Variants of a nanobody against an Actinomycetes NUDIX hydrolase

The target was a NUDIX hydrolase from Actinomycetes: MAESAYPVSIKGVLIREDRVLLVHNERDEWELPGGRIEVGETPEQCVAREIAEETGLPVEVAEILDAWVYHIVVARKDVFIVTYGCTTTSTAVPVLSHEHSRVAEFAEHEIPGLRMPDGYKRSIATWFDRLRASVTAG

The starting nanobody, numbered sequentially along its chain, was: EVQLLESGGGEVQPGGSLRLSCAASGFTIYGLMMHWYRQAPGKQREWVSTILFGSLTGYAESVKGRFTISRDNAKNTLYLQMSSLRAEDTAVYYCARFNLVELEVDVWGQGTLVTVKP

Modelled complex:
């Protein structure tokens, strides 16, 4: 094994008003908004750009949440995923790009029941937990 | 110009109530982490309460159950409802904006004085 490389996607957990923003993909699954990092971008720049392109929402990118290799069996792809916590001051309704079929916001308790990869669910739970800790730590 | 301006302080009897207001200008408070702090005479400034969204709130143990933080997005204003006030609540109260990128308070208000009479 001389070389090993994965494509890298940067995903954002965007929470506003106690709800997380998700997009619906061609595999009939919910996923975090985000996408492939481009040459010359930081991961934070990438996720902010992708969320704005996909949903029209500007975001503040806070902290890294997780990184793992997502084995997409149906697509026969392996992707290196990095997730970031995000917030926004925007109250705008998300404007869907034609790359996804739907966009919606979900309450924390709705997440376990969604058709969505476990890695994304863990990142969502992590960001909610950190935000709760931040408001109790002062 | 980014500013926070507190109001609603004054003198009150023990067991009384006051509502403090913090009007923000130059930015929108929606979606931001906002704090109340206080500084009693001769003491260090101490954290009182935090809000992020309507349901993510936190309180110092000394005020839990007596104070309620809230916001009105239409008025771009943060509030602190204080009840069951005690002499030890006498302080200058400050609102503050927390910057999640720099991980620090980046805007302070000028403060409003609350005096709980003996």
């Amino acid at each position: 094994m001389a070389e090993s490389a994965y494509p890298v996607s940067i995903k954002g957990v965007l929470i506003r008003e106690d709800r997380v923003l998700l997009v619906h993909n061609e595999r009939d699954e919910w996923e975090l908004p985000g996408g492939r990092i481009e040459v010359g971008e930081t991961p934070e720049q990438c996720v902010a750009r992708e969320i704005a392109e996909e949903t029209g929402l500007p975001v503040e990118v806070a902290e890294i949440l997780d990184a793992w290799v997502y084995h997409i069996v149906v697509a026969r792809k392996d992707v290196f995923i990095v997730t970031y916590g995000c917030t926004t001051t925007s109250t705008a309704v998300p404007v869907l790009s034609h790359e996804h079929s739907r966009v919606a916001e979900f309450a924390e308790h709705e997440i376990p029941g969604l058709r969505m990869p476990d890695g994304y669910k863990r990142s969502i739970a992590t960001w909610f937990d950190r935000l709760r800790a931040s408001v109790t730590a002062g | 110009e980014v500013q926070l301006l507190e109001s609603g302080g004054g003198e009150v009897q023990p067991g009384g109530s006051l509502r403090l207001s913090c009007a923000a200008s130059g930015f929108t408070i929606y979606g931001l982490m906002m704090h109340w702090y206080r500084q009693a005479p001769g003491k260090q400034r101490e954290w009182v309460s935090t809000i992020l969204f309507g349901s993510l709130t936190g309180y110092a143990e000394s005020v839990k159950g007596r104070f309620t933080i809230s916001r009105d997005n239409a008025k771009n204003t943060l509030y602190l409802q204080m009840s069951s006030l005690r002499a030890e609540d006498t302080a200058v109260y400050y609102c503050a904006r927390f910057n999640l990128v720099e991980l620090e308070v980046d805007v302070w208000g000028q403060g409003t004085l609350v005096t709980v009479k003996p």

All structures and binding outcomes here were predicted by computation, and none was measured in an experiment.

Mutant 1. We begin in the binder's CDR1 with Leu32Ile, which was predicted to stabilize the complex. Leucine had rested against Thr89 in a target loop, and isoleucine kept that contact. Elsewhere, binder Leu56 gained a contact with target Leu131. A side chain that branches closer to the backbone may have adjusted how the binder sat. This mutant became the working design.

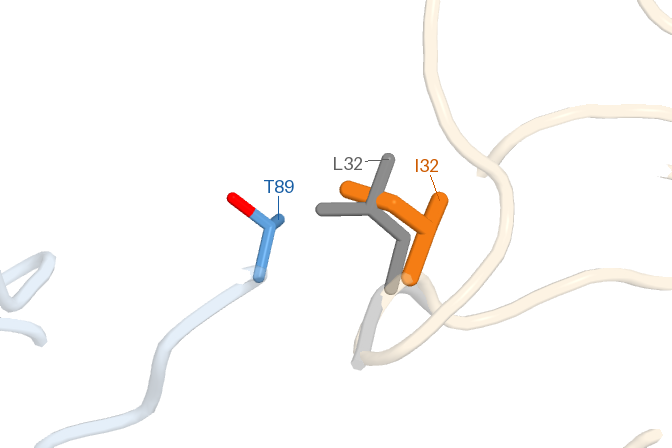
Leu32Ile beside target Thr89, with the old side chain in gray, the new one in orange and the target in blue. Dashes in these pictures mark polar contacts in a single prediction; the description keeps to bonds found in a majority of the models.

Mutant 2. Tyr30Asn, also in CDR1, was predicted to be strongly deleterious. The tyrosine had hydrogen-bonded to target Glu17 and lain against that residue, Thr89, Ser90 and Thr91, all in loops. With asparagine, the binder could not be placed reliably. A short amide probably could not span the surface that the ring had covered, and Tyr30 stayed.

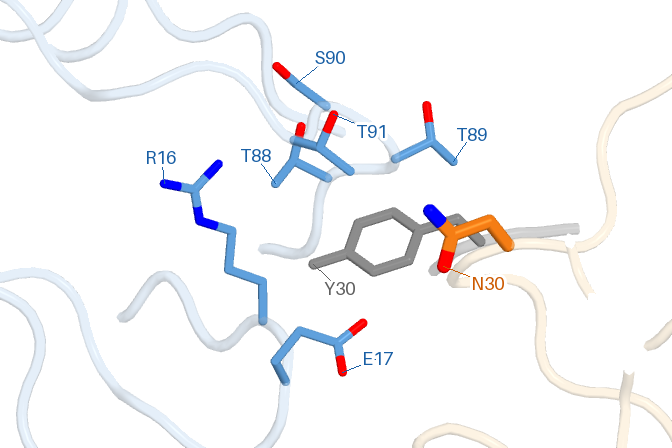
Tyr30Asn with target Arg16, Glu17 and Thr88 through Thr91.

Mutant 3. Tyr30His, at the same position, was predicted to destabilize the complex severely. Again no dependable binding arrangement emerged, so there were no new contacts to inspect. Histidine is aromatic and can form hydrogen bonds, which suggested that the site needed something more, perhaps tyrosine's larger ring or the reach of its hydroxyl. The edit was dropped.

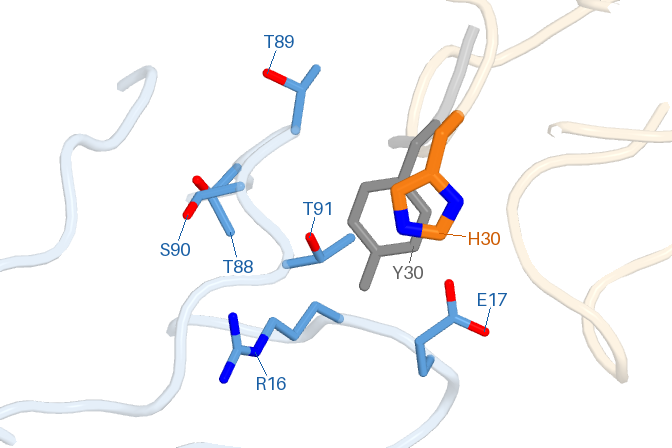
Tyr30His with target Arg16, Glu17 and Thr88 through Thr91.

Mutant 4. In CDR2, Gly58Asp was predicted to be highly deleterious. The glycine had only grazed Val135 on a target helix, and the mutant's position on the target was left uncertain. Aspartate may have crowded a charge against that hydrophobic side chain, or disturbed a backbone shape that suited glycine. The working design kept Gly58.

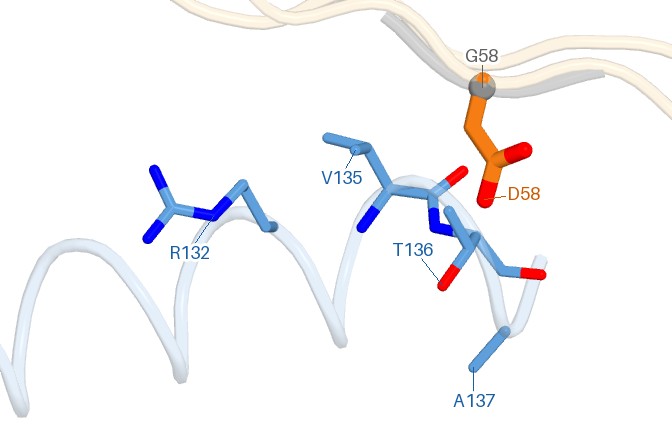
Gly58Asp laid onto the earlier design's pose, near target Arg132, Val135, Thr136 and Ala137.

Mutant 5. The neighboring edit Thr57Ile was predicted to be beneficial. Both threonine and isoleucine made only glancing contact with target Val135, so the contacts did not explain the gain. Exchanging a hydroxyl for hydrocarbon might have suited the edge of a nonpolar patch. Ile57 joined Ile32 in the working design.

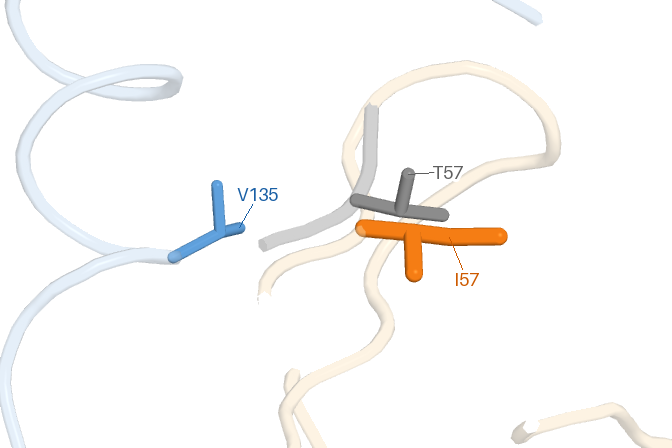
Thr57Ile beside target Val135.

Mutant 6. Gly54Pro, still in CDR2, was predicted to be neutral. Glycine had brushed target Asp18, whereas proline settled against Glu17. Binder Leu100 also gained a contact with target Leu131, but binder Tyr30 lost its hydrogen bond to Glu17. These gains and losses may have roughly canceled, and the working design stayed as it was.

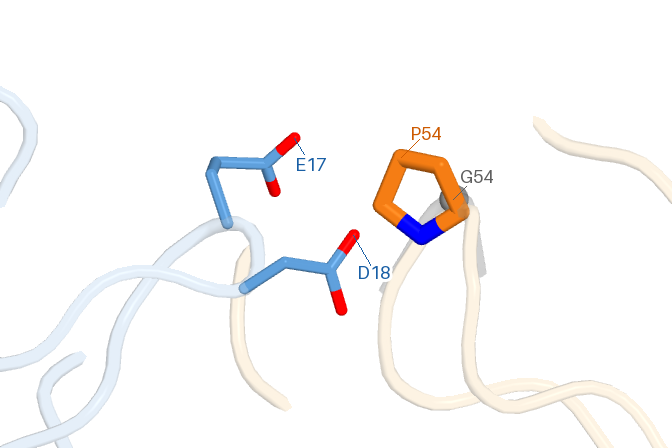
Gly54Pro beside target Glu17 and Asp18.

Mutant 7. Tyr30Asn came up again, now alongside Ile57, and was predicted to destabilize the complex greatly. The edit removed the side chain that had bonded to target Glu17 and covered Thr89 through Thr91, and no trustworthy placement was found without it. Ile57 apparently could not compensate, so the tyrosine was retained.

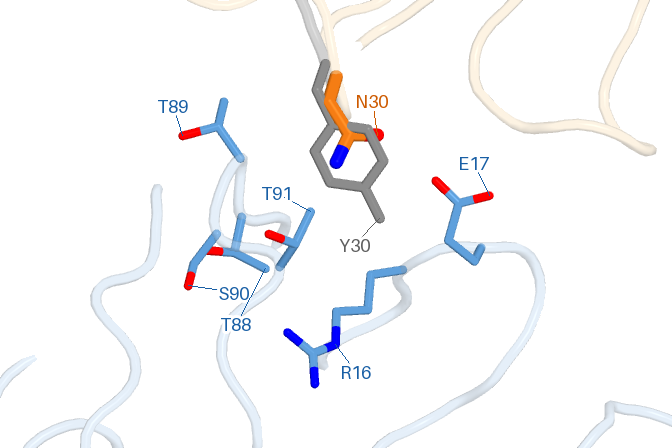
Tyr30Asn near target Arg16, Glu17 and the loop from Thr88 to Thr91.

Mutant 8. Gly54Pro in CDR2 was paired with Asn99Ser in CDR3, and together they were predicted to stabilize the complex. The contact changes repeated those of mutant 6: Pro54 met target Glu17, binder Leu100 met target Leu131, and binder Tyr30 gave up its hydrogen bond. Since the proline alone had been neutral in the same background, the gain seemed to require Ser99, by itself or in concert with Pro54. Neither asparagine nor serine at position 99 touched the target consistently, which left the reason unclear. Both edits were carried forward.

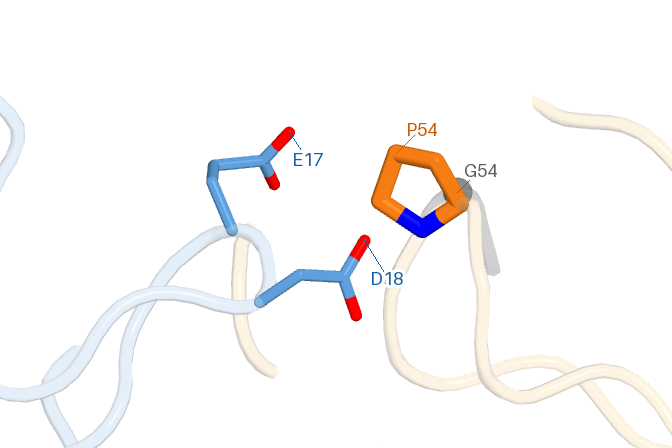
The Gly54Pro edit with target Glu17 and Asp18.

Mutant 9. The combination of Gly31His in CDR1 and Ser55His in CDR2 was predicted to be strongly deleterious. Gly31 had lightly touched target Thr87 and Thr88, while His31 pressed against Arg16 and Glu17 and hydrogen-bonded to the Glu17 backbone. His55 preserved the serine's hydrogen bonding to target Asp18 and added packing there. However, binder Tyr30 lost contact with target Thr89. The extra bulk may have strained the fit despite the new contacts, though neither edit could be blamed individually. Both were discarded.

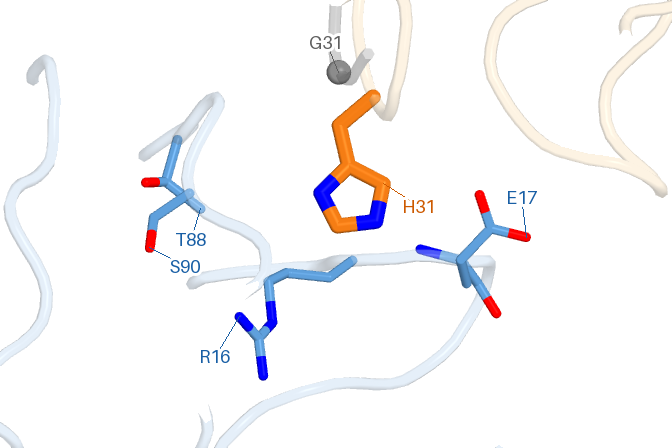
Gly31His among target Arg16, Glu17, Thr88 and Ser90.

Mutant 10. Leu100Lys, in CDR3, was predicted to destabilize the complex. The leucine had leaned on Leu131 of the target helix, whereas lysine merely skimmed target Thr87. The likely cost was the loss of a hydrophobic pairing, with no salt bridge for the new charge in return. Leu100 remained.

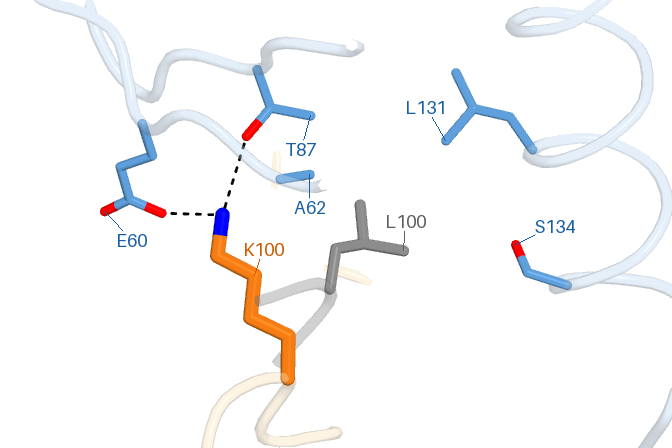
Leu100Lys with target Glu60, Ala62, Thr87, Leu131 and Ser134.

Mutant 11. Back in CDR2, Pro54Asn was predicted to be deleterious. Proline's packing against target Glu17 dwindled to a light touch. Binder Leu52 also lost target Leu131, and binder Ser55 lost its backbone hydrogen bond to target Asp18. In exchange, binder Tyr30 regained its bond to Glu17 and binder His35 reached target Gly138. Proline may have held CDR2 in a shape that asparagine supported less well, although rigidity alone seemed an incomplete answer, since flexible glycine had earlier matched proline. The working design kept Pro54.

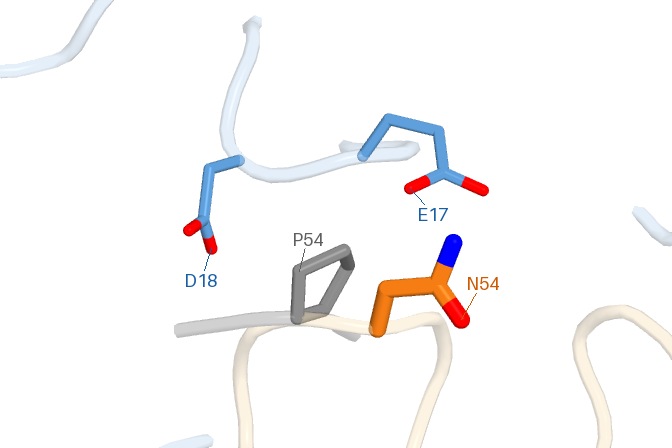
Pro54Asn beside target Glu17 and Asp18.

Mutant 12. Leu56Ile, another CDR2 edit, was predicted to be beneficial. Both side chains nestled against Leu131, Arg132 and Val135 on one face of the target helix. The unchanged partners offered no explanation, though isoleucine's different branching may have fitted that face more snugly. Ile56 entered the working design.

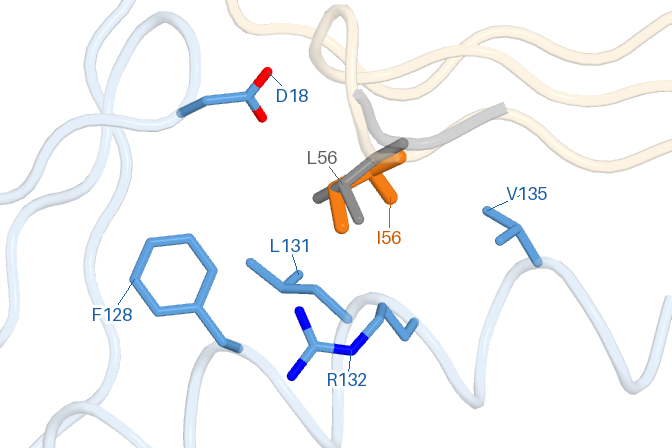
Leu56Ile with target Asp18, Phe128, Leu131, Arg132 and Val135.

Mutant 13. The same exchange nearby, Leu52Ile, was predicted to be neutral. Leucine had sat against target Leu131, while isoleucine made only faint contact with it and with Thr87. Meanwhile binder Phe53 picked up target Leu131, and binder Ile56 picked up target Phe128. The neighbors seemed to make up for the looser contact, and the edit was not adopted.

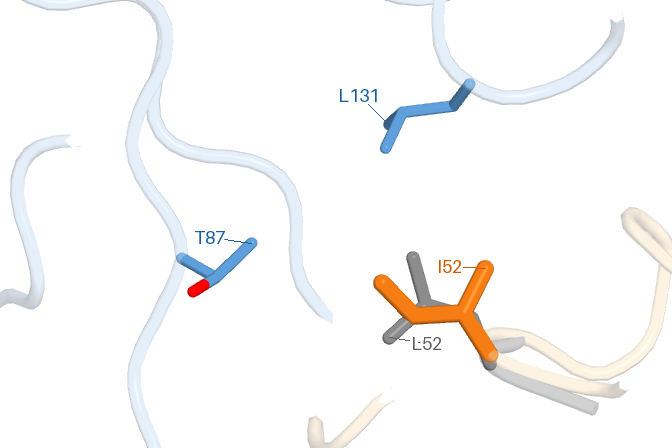
Leu52Ile with target Thr87 and Leu131.

Mutant 14. Tyr30Asn, now in a working design whose tyrosine lacked the hydrogen bond to target Glu17, was predicted to be severely deleterious. This time the contacts could be compared. Tyrosine had covered target Glu17, Thr89, Ser90 and Thr91, but asparagine scarcely reached Glu17, Thr89 and Thr91, and binder Pro54 lost its packing against Glu17 too. This suggested that the ring's broad contact mattered more than its hydrogen bond. Tyr30 was kept.

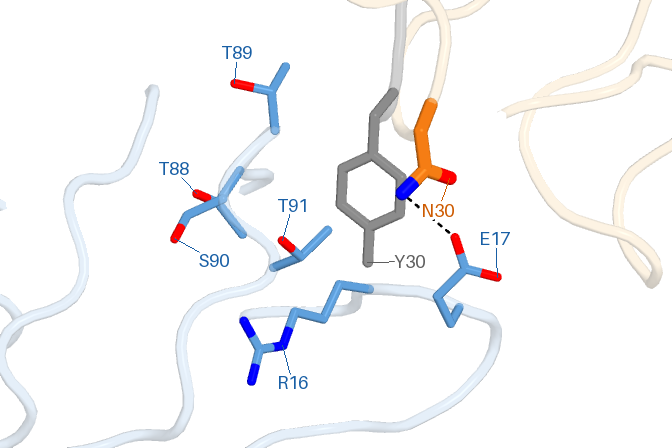
Tyr30Asn shown with target Arg16, Glu17, Thr88, Thr89, Ser90 and Thr91.

Mutant 15. Met33Val, in CDR1, was predicted to destabilize the complex sharply. Methionine had just reached target Ser134 and Val135, and valine made no lasting contact with the target, while binder Ser55 gained packing against target Asp18. Such small changes did not account for so large a loss. The long methionine may have supported the surrounding binder side chains, and it stayed in place.

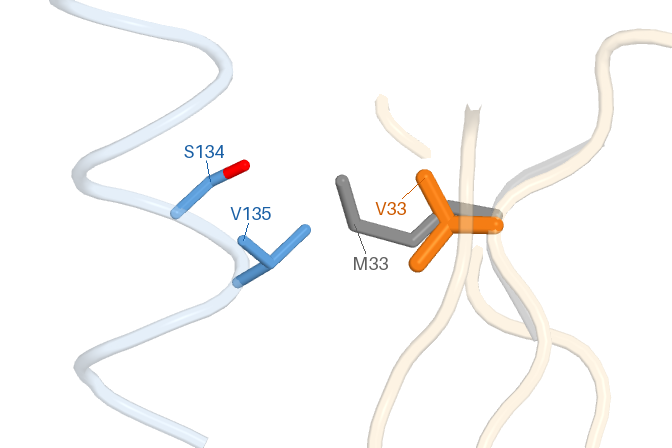
Met33Val near target Ser134 and Val135.

The best design overall was therefore mutant 12, which carried Leu32Ile, Gly54Pro, Leu56Ile, Thr57Ile and Asn99Ser. Together these edits were predicted to stabilize the complex greatly relative to the start, and the interface was modeled with confidence.

Its sequence was: EVQLLESGGGEVQPGGSLRLSCAASGFTIYGIMMHWYRQAPGKQREWVSTILFPSIIGYAESVKGRFTISRDNAKNTLYLQMSSLRAEDTAVYYCARFSLVELEVDVWGQGTLVTVKP

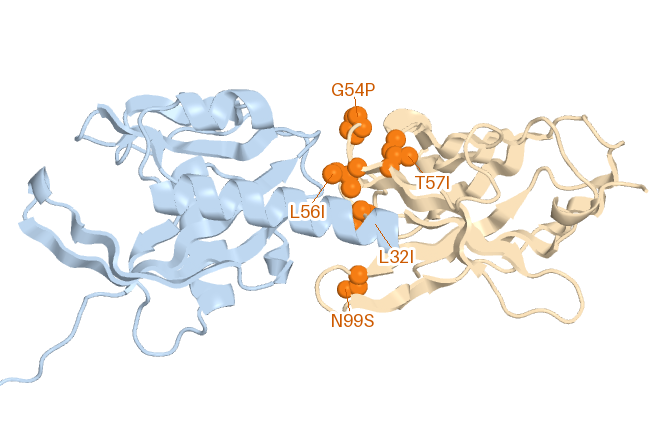
The whole final complex, with the target in pale blue, the binder in pale orange and the side chains that differ from the start as orange spheres.

Taken together, the predictions favored a binder that engaged both a polar loop surface and a largely hydrophobic helix face. At the target's loops, they favored a broad tyrosine ring at binder position 30, lying across Glu17 and Thr89 through Thr91, and isoleucine at 32 against Thr89. Binder Phe53 covered target Ile15 through Glu17, the compact Pro54 met Glu17 and Asp18, and the small, polar Ser55 hydrogen-bonded to Asp18.

At the helix, the predictions favored aliphatic side chains: isoleucine at binder position 56 against target Leu131, Arg132 and Val135, leucine at 100 against Leu131, and either leucine or isoleucine at 52. The binder's framework residues Trp47 and Thr50 added contacts with Val135. Met33, Ile57, Gly58 and, in the company of Pro54, Ser99 were also preferred in the binder despite little or no direct contact. The changes to avoid, on these predictions, were smaller replacements for Tyr30, valine at 33, asparagine at 54, a charged aspartate at 58 or lysine at 100, and histidines at 31 and 55 together.